# Designing a minibinder against gamma-crystallin M3-like

How does a small helical protein grip a surface where greasy methionines and tyrosines lie among charged arginines? That is the problem posed by this site on gamma-crystallin M3-like, from Percomorphaceae fish. No affinity measurements back what follows; structures and outcomes alike are computed predictions.

Target sequence: MTSTGMNMMSKIIFYEEKNFQGRSYECMSDCPDMSSYLSRCHSCRVERGCFMVYDRNNYMGNQYFMRRGEYSDYMSMMGMSDSIRSCRMIPMHRGSYRMRIYERENFGGQMSELMDDCDNVMDRFRMSNCMSCNVMEGHWLMYEQPQYRGRMMYVRPGEYRNFMNMGNSNMRFMSMRRITDSCY

Starting binder, 64 residues: MIDLRKLNIEEFEELFAYAVKTKDRVLANMMYLFLEQHAFDSEEDNKKAAKLLKKIEKYLDKNQ

This is the structural model for those sequences.
């Protein structure tokens, strides 16, 4: 994809200080290690697109979905770490959404197929949780607790035989939603 | 500066009403980011938070 025809590139700007002050780092795609650009980050602005930000390098650790907008002081207001270390651009998706969720790792146990948001896999499918999934279409956020609460994980088309995020521990998910946000 | 970690769900509802009244889009963004990953102690409060989050999302989408 070239940039010559349309300027639809995603963009997030990270700032060292709150209220968009201090040194900044501009990212228009994925960044696996932000430490060479900023030592700390207290505010950011998503100008176009949507991004996941991570508090460890290589897309590890706590994950936060950043839609278009300004975020002025997430350390003081939320207790988020000032150590945002990686970020991942979320591509625009048009069309249908489809994924299969599985009760156990490696596509084991009960399977259920989703084409829309699910606020509680136990209520809807009588599944205890989701420990693996196969995303066929669309981009999704998965949450540890019902009602889209708790820690989240971003998933895109592909197979996820487990959800290793902060080492060898597999996360377990109870709800998930499509990323249909107005990112542009 | 408000510390969102100290608020109960009713206080979030009031804070969002304030954000709408004052057209404080940045506050609404911060509330959205926090609430999306925050878990309250009770299932009832988490259901209220899910409903509030949808209201915040609609506000942010409408007023881009």
């Amino acid at each position: 994809m070239t940039s010559t025809g349309m300027n639809m590139m995603s963009k997030i700007i990270f700032y060292e200080e709150k209220n968009f002050q201090g040194r900044s780092y501009e990212c228009m795609s994925d960044c696996p290690d932000m430490s060479s650009y900023l030592s700390r980050c207290h505010s950011c602005r998503v100008e176009r697109g949507c991004f996941m930000v991570y508090d460890r390098n290589n897309y590890m650790g706590n994950q936060y979905f950043m839609r278009r907008g300004e975020y002025s002081d997430y350390m003081s207001m939320m207790g988020m770490s000032d150590s945002i270390r990686s970020c991942r651009m979320i591509p625009m998706h048009r069309g249908s959404y489809r994924m299969r969720i599985y009760e156990r790792e490696n596509f084991g146990g009960q399977m259920s197929e989703l084409m829309d948001d699910c606020d509680n896999v136990m209520d809807r499918f009588r599944m205890s949780n989701c420990m693996s999934c196969n995303v066929m279409e669309g981009h999704w956020l998965m949450y540890e607790q019902p009602q889209y609460r708790g820690r989240m994980m971003y998933v895109r088309p592909g197979e996820y035989r487990n959800f290793m995020n902060m080492g060898n521990s597999n996360m377990r998910f109870m709800s998930m939603r499509r990323i249909t946000d107005s990112c542009y | 500066m408000i510390d969102l970690r100290k608020l109960n769900i009713e206080e979030f509802e009031e804070l969002f009403a304030y954000a709408v009244k004052t057209k404080d889009r940045v506050l609404a963004n911060m509330m959205y980011l926090f609430l999306e990953q925050h878990a309250f102690d009770s299932e009832e409060d988490n259901k209220k938070a899910a409903k509030l989050l949808k209201k915040i999302e609609k506000y942010l989408d409408k007023n881009q």

The binder's second helix lies across the site, flanked by its N-terminal loop and third helix. Each trial edits the running best, initially this starting design. Edited positions always belong to the binder.

1. What's the verdict on K47R/A49K? Unfavourable, with weaker predicted binding. In the third helix, K47 rests against target Q147 and A49 grazes target R149. More positive charge near that arginine may be unwelcome, but the variant has no reliable pose to inspect.

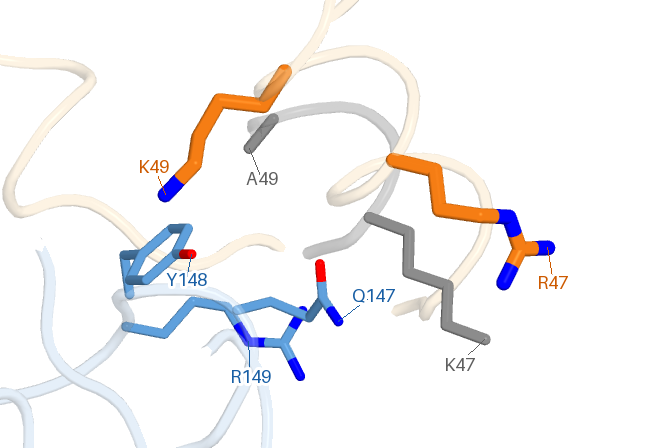
K47R/A49K near target Q147, Y148 and R149, with old side chains gray, new ones orange and target residues blue. Only one of the repeated predictions is pictured each time, with dashes for its possible hydrogen bonds; the text counts only contacts that most of the models share.

2. Should L4S/D61Q go forward to affinity maturation? No; it is predicted to undermine binding. Loop residue L4 meets target M77 through packing and a backbone hydrogen bond, while third-helix D61 pairs with target R67. The edits remove a greasy side chain and a charge, and the resulting pose is uncertain.

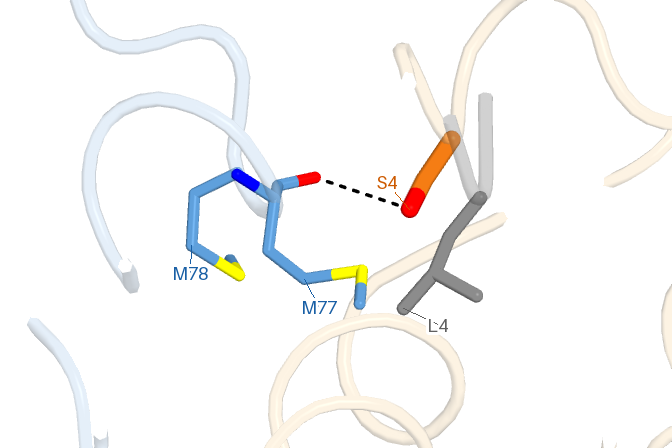
L4S beside target M77 and M78.

3. Does D3W/E36W leave predicted binding better or worse than the running best? Worse. D3 only brushes the target, but E36, ending the second helix, hydrogen-bonds to target Y143 and pairs with R177. Tryptophan cannot keep that salt bridge, and no dependable pose emerges.

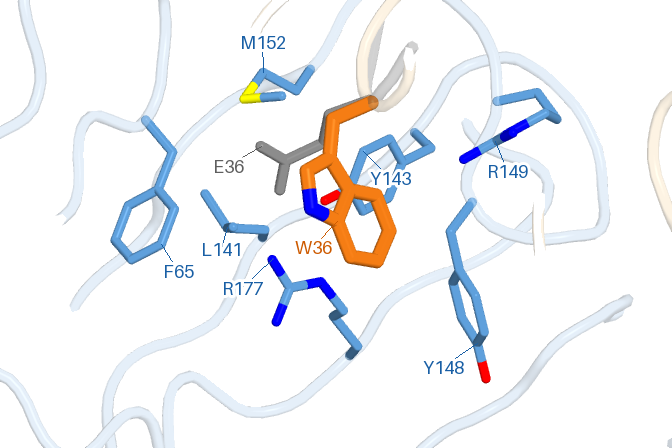
E36W among target F65, Y143, M152 and R177.

4. Does D3F/E36W show enhanced predicted affinity? No, diminished, again without a trustworthy pose. The shared E36W is a suspect, although both variants also replace D3 with an aromatic residue.

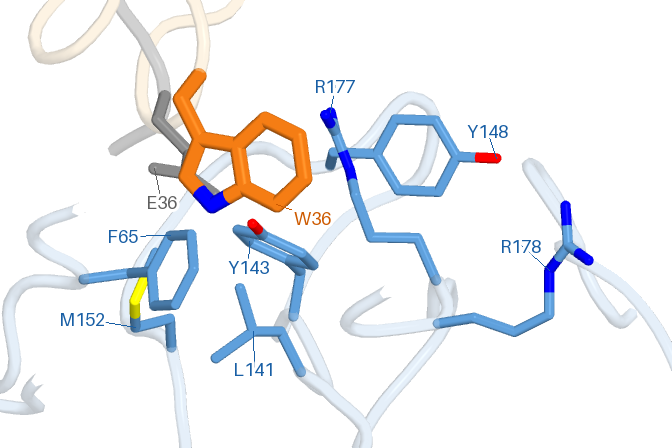
E36W near target L141, Y143, M152 and R177.

5. Does L4Q/V26K make the binder less effective? Yes, the prediction says so. L4 again turns polar beside target M77. Second-helix V26 touches target E70, so lysine might seem a natural partner, but the pose is too uncertain to show any pairing.

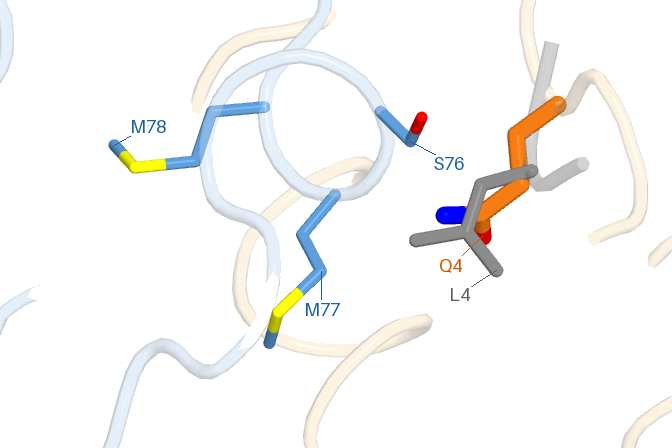
L4Q beside target S76, M77 and M78.

6. How does M30H/E36F fare? Favourably: predicted binding improves, and this becomes the running best. In the second helix, H30 gives up methionine's contact with target M78 but keeps Y71, Y74 and M77, and hydrogen-bonds to the backbone of S72 and D73. F36 trades glutamate's polar bonds for packing against target F65 and L141. Either edit could be responsible.

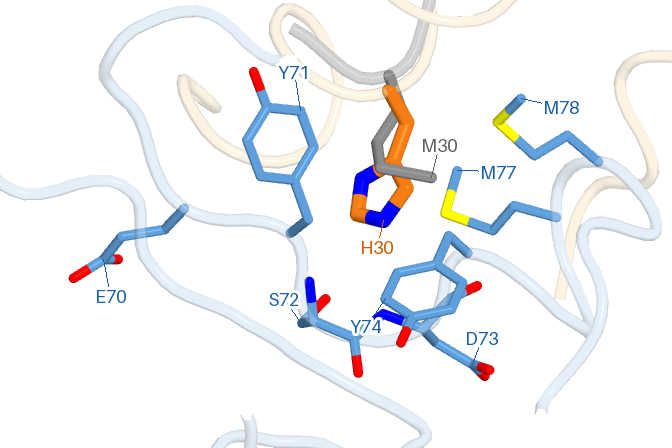
M30H among target Y71, S72, D73, Y74 and M77.

7. Is Q37L/L60Y worth carrying forward? No; it looks set to weaken binding. Just past the second helix, Q37 hydrogen-bonds to the backbone of target Q63 and G150. Leucine loses both bonds and leans on target Y64 instead. Position 60 still hardly reaches target R67, and the binder's D61 loses its salt bridge there.

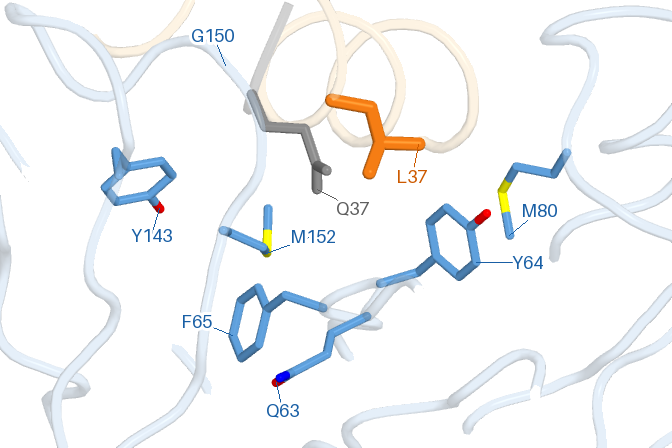
Q37L near target Q63, Y64, G150 and M152.

8. Is modelled binding better or worse with D3W/L60Y? Far worse. Y60 now lies against target R67, but W3 finds no lasting partner. Its neighbour L4 loses the backbone bond to target M77, and R5 leaves target M78 and G79, suggesting that the N-terminal loop is unsettled.

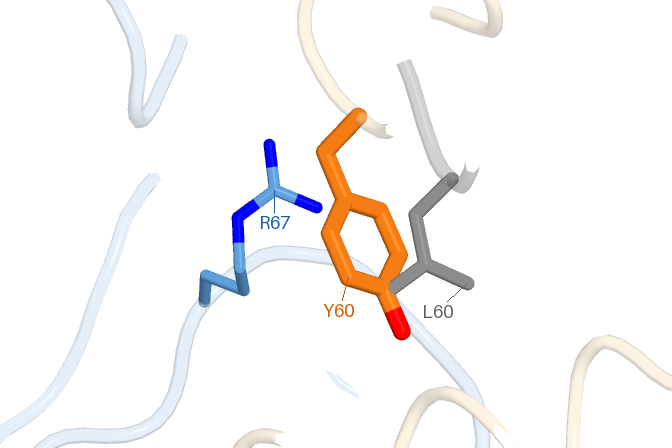
L60Y beside target R67.

9. Does N29A/A50E raise predicted affinity over the running best? Yes, and both edits stay. In the second helix, A29 gives up asparagine's bond to the target E70 backbone but still touches Y71. In the third, A50 scarcely reaches the target, whereas E50 packs against Y148 and forms salt bridges with R149 and R177. That charge pairing plausibly drives the gain, though it is not tested alone.

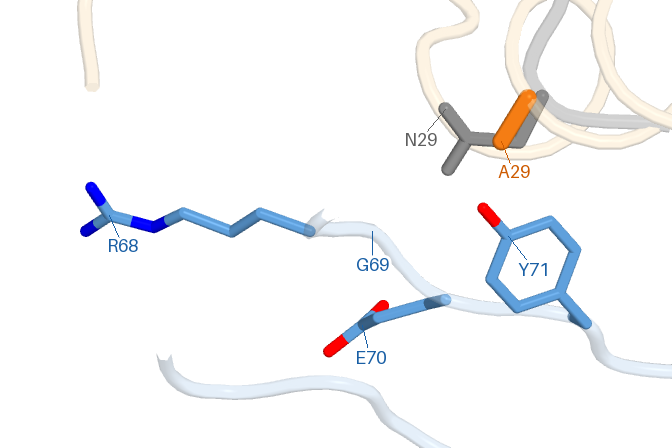
N29A beside target G69, E70 and Y71.

10. Is Q37R/A39P expected to make the binder less effective? Yes, much less. R37 reaches target Q63 and Y64 but loses Y143, M152 and the G150 backbone bond. P39 presses against target R149, while the binder's L35 and H38 lose their backbone bonds to it. Rigid proline may distort this loop.

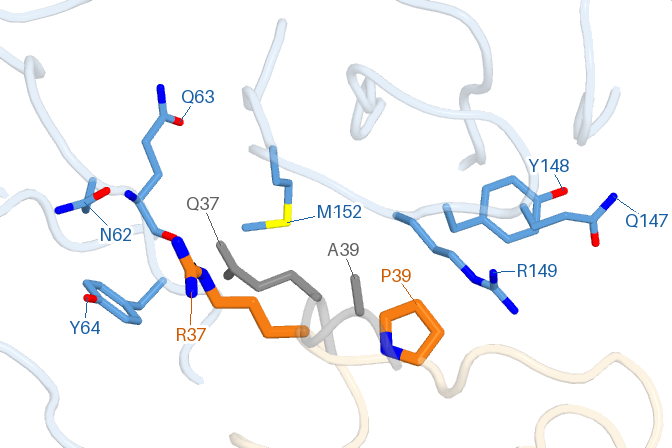
Q37R/A39P near target Q63, Y64, R149 and M152.

11. What's the verdict on I2E/F36Q? Favourable: computed binding strengthens, giving a new running best. Position 2 remains on the fringe. Q36 lets go of target L141 and R177, keeps F65 and M152, and adds a hydrogen bond to the F65 backbone. Next door, Q37 gains a bond to the target M152 backbone. Glutamine seems to suit a spot offering both greasy and polar partners.

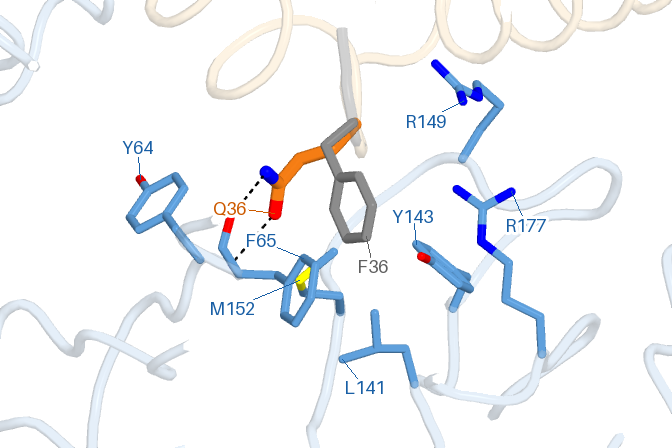
F36Q among target F65, L141, M152 and R177.

12. Should Y32H/Q37R go into affinity maturation? It's optional; predicted binding is about the same, so the running best stands. In the second helix, H32 lies against target R67 as tyrosine does. R37 keeps the bonds to target Q63 and G150 and adds one to N62, but loses Y143 packing and the M152 backbone bond.

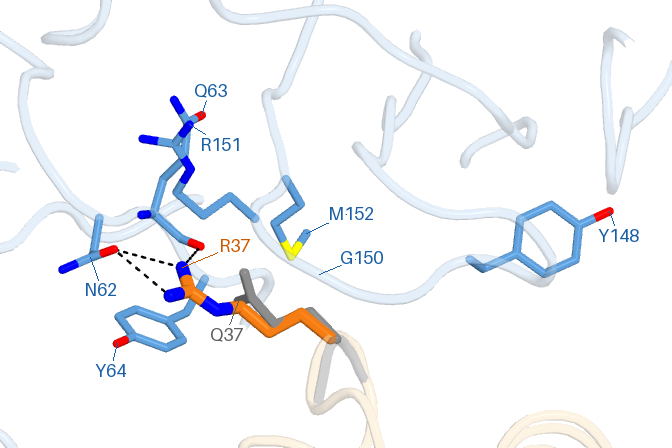
Q37R near target N62, Q63, Y64 and M152.

13. Does Q36F/A39P leave the binder better or worse off? Far worse, in predicted binding. Phenylalanine regains target L141 and R177 but forfeits the F65 backbone bond. P39 again meets target R149, and binder Q37 loses its bonds to target G150 and M152.

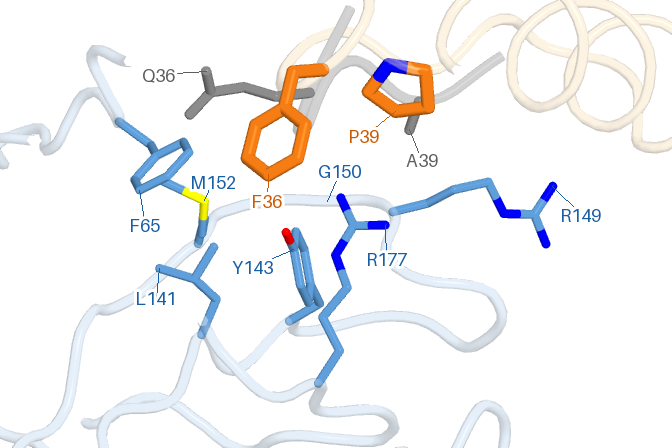
Q36F/A39P near target F65, R149, M152 and R177.

14. Does Q36F/Q37R enhance modelled affinity? No, it falls sharply. Replacing both glutamines removes hydrogen bonds to the backbone of target F65, Q63 and M152, despite new bonds to Y143 and Y64. Since Q37R is tolerated in trial 12, suspicion falls on Q36F or the combination.

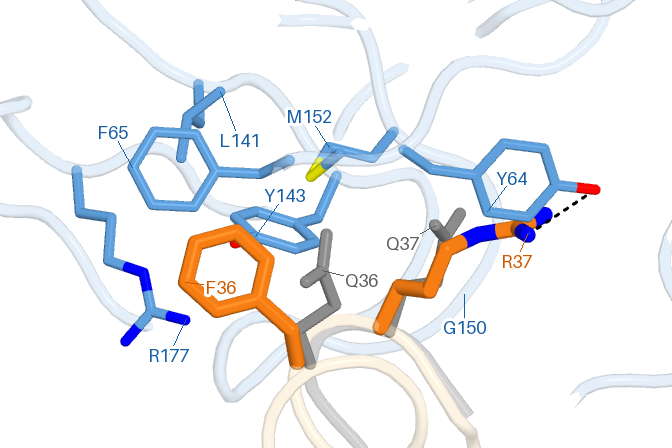
Q36F/Q37R among target Y64, F65, Y143 and M152.

15. Does L4V/L35G make for a less effective binder? Yes, as modelled. V4 still touches target M77 but loses the backbone bond. G35 keeps its backbone bond to target R149, yet glycine may loosen the second helix, and nearby Q37 loses its bonds to target Q63 and M152.

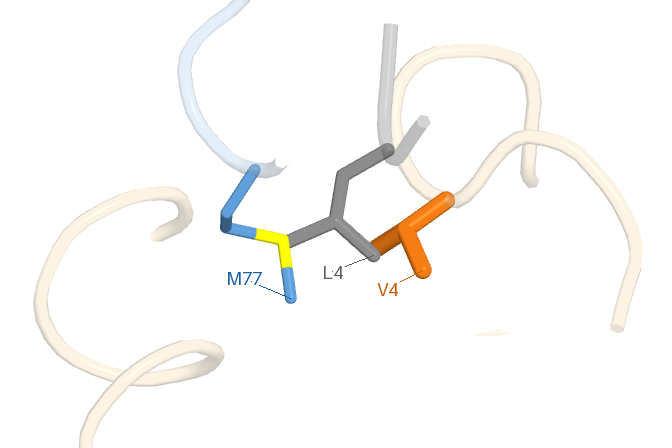
L4V beside target M77.

16. How does Y32W/L35E turn out? Unfavourably, with far weaker predicted binding. W32 adds target F65 to its R67 contact, and E35 gains a salt bridge with target R149. Binder Q37 loses its M152 bond and E57 its R67 salt bridge, but the contacts don't explain so large a drop.

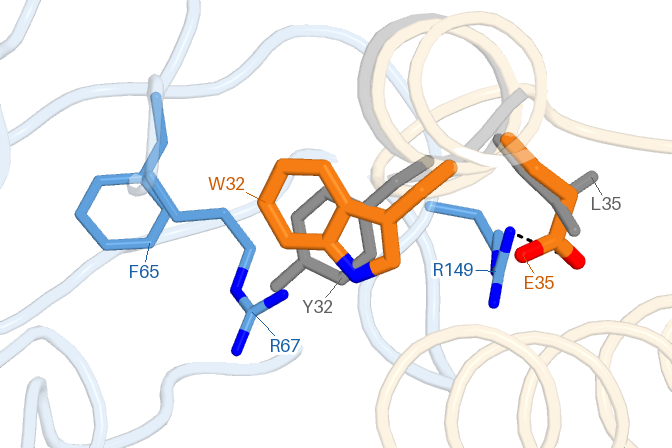
Y32W/L35E near target F65, R67 and R149.

17. Does E2N/Q37E belong in affinity maturation? No; it is predicted to undermine binding severely. Position 2 stays peripheral. E37 retains target Y64 and G150 but loses Q63, Y143 and M152. Glutamate matches glutamine in size but lacks its hydrogen-bond-donating amide, which may be the key difference.

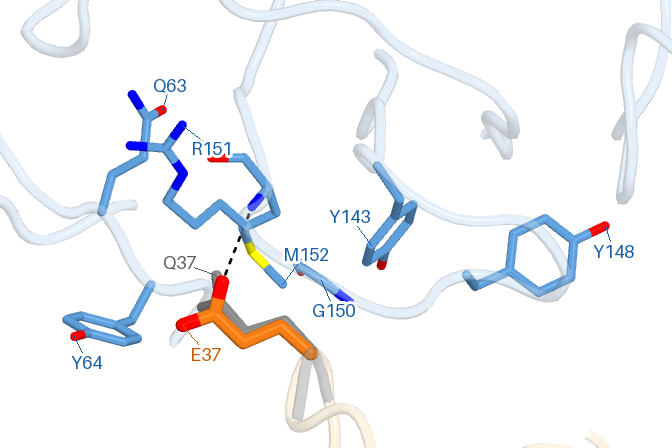
Q37E near target Q63, Y64, Y143 and M152.

18. Is predicted binding better or worse with V26I/Y32H? Better, and the pair is kept. V26 now only skims target E70, and the larger isoleucine packs against it. H32 preserves the contact with target R67, though binder E57 loses its salt bridge there. The closer fit at 26 may help, but neither edit is isolated.

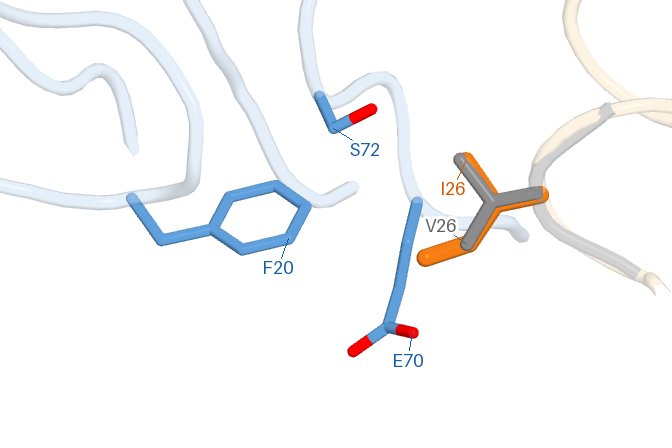
V26I near target F20, E70 and S72.

This last design is the overall best. It carries I2E, V26I, N29A, M30H, Y32H, E36Q and A50E, has a confidently modelled interface, and is predicted to bind far better than the start.

Final binder: MEDLRKLNIEEFEELFAYAVKTKDRILAAHMHLFLQQHAFDSEEDNKKAEKLLKKIEKYLDKNQ

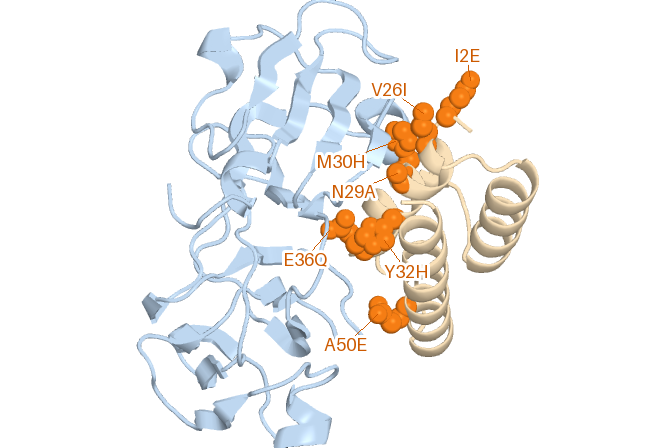
The final complex, with the target pale blue, the binder pale orange and changed side chains as orange spheres.

So what does this target want? With edits always paired, the lessons are inferences. The predictions favor nonpolar cover for target M66, Y71, M77 and M78, supplied by binder L4, L33 and F34, with small A29 and larger I26 alongside. They also favor side chains that pack while hydrogen-bonding to the target's backbone: histidine at binder position 30 and glutamine at 36, with another glutamine at 37. For the target's arginines, the preferred design offers E50 to R149 and R177, and D61 and the modest ring of H32 to R67.

The predictions discourage variants with tryptophan at 3, 32 or 36, a smaller or polar residue at 4, glycine or glutamate at 35, leucine or glutamate at 37, proline at 39 or tyrosine at 60. Extra contacts alone are a poor guide, especially when they come at the expense of hydrogen bonds to the target's backbone.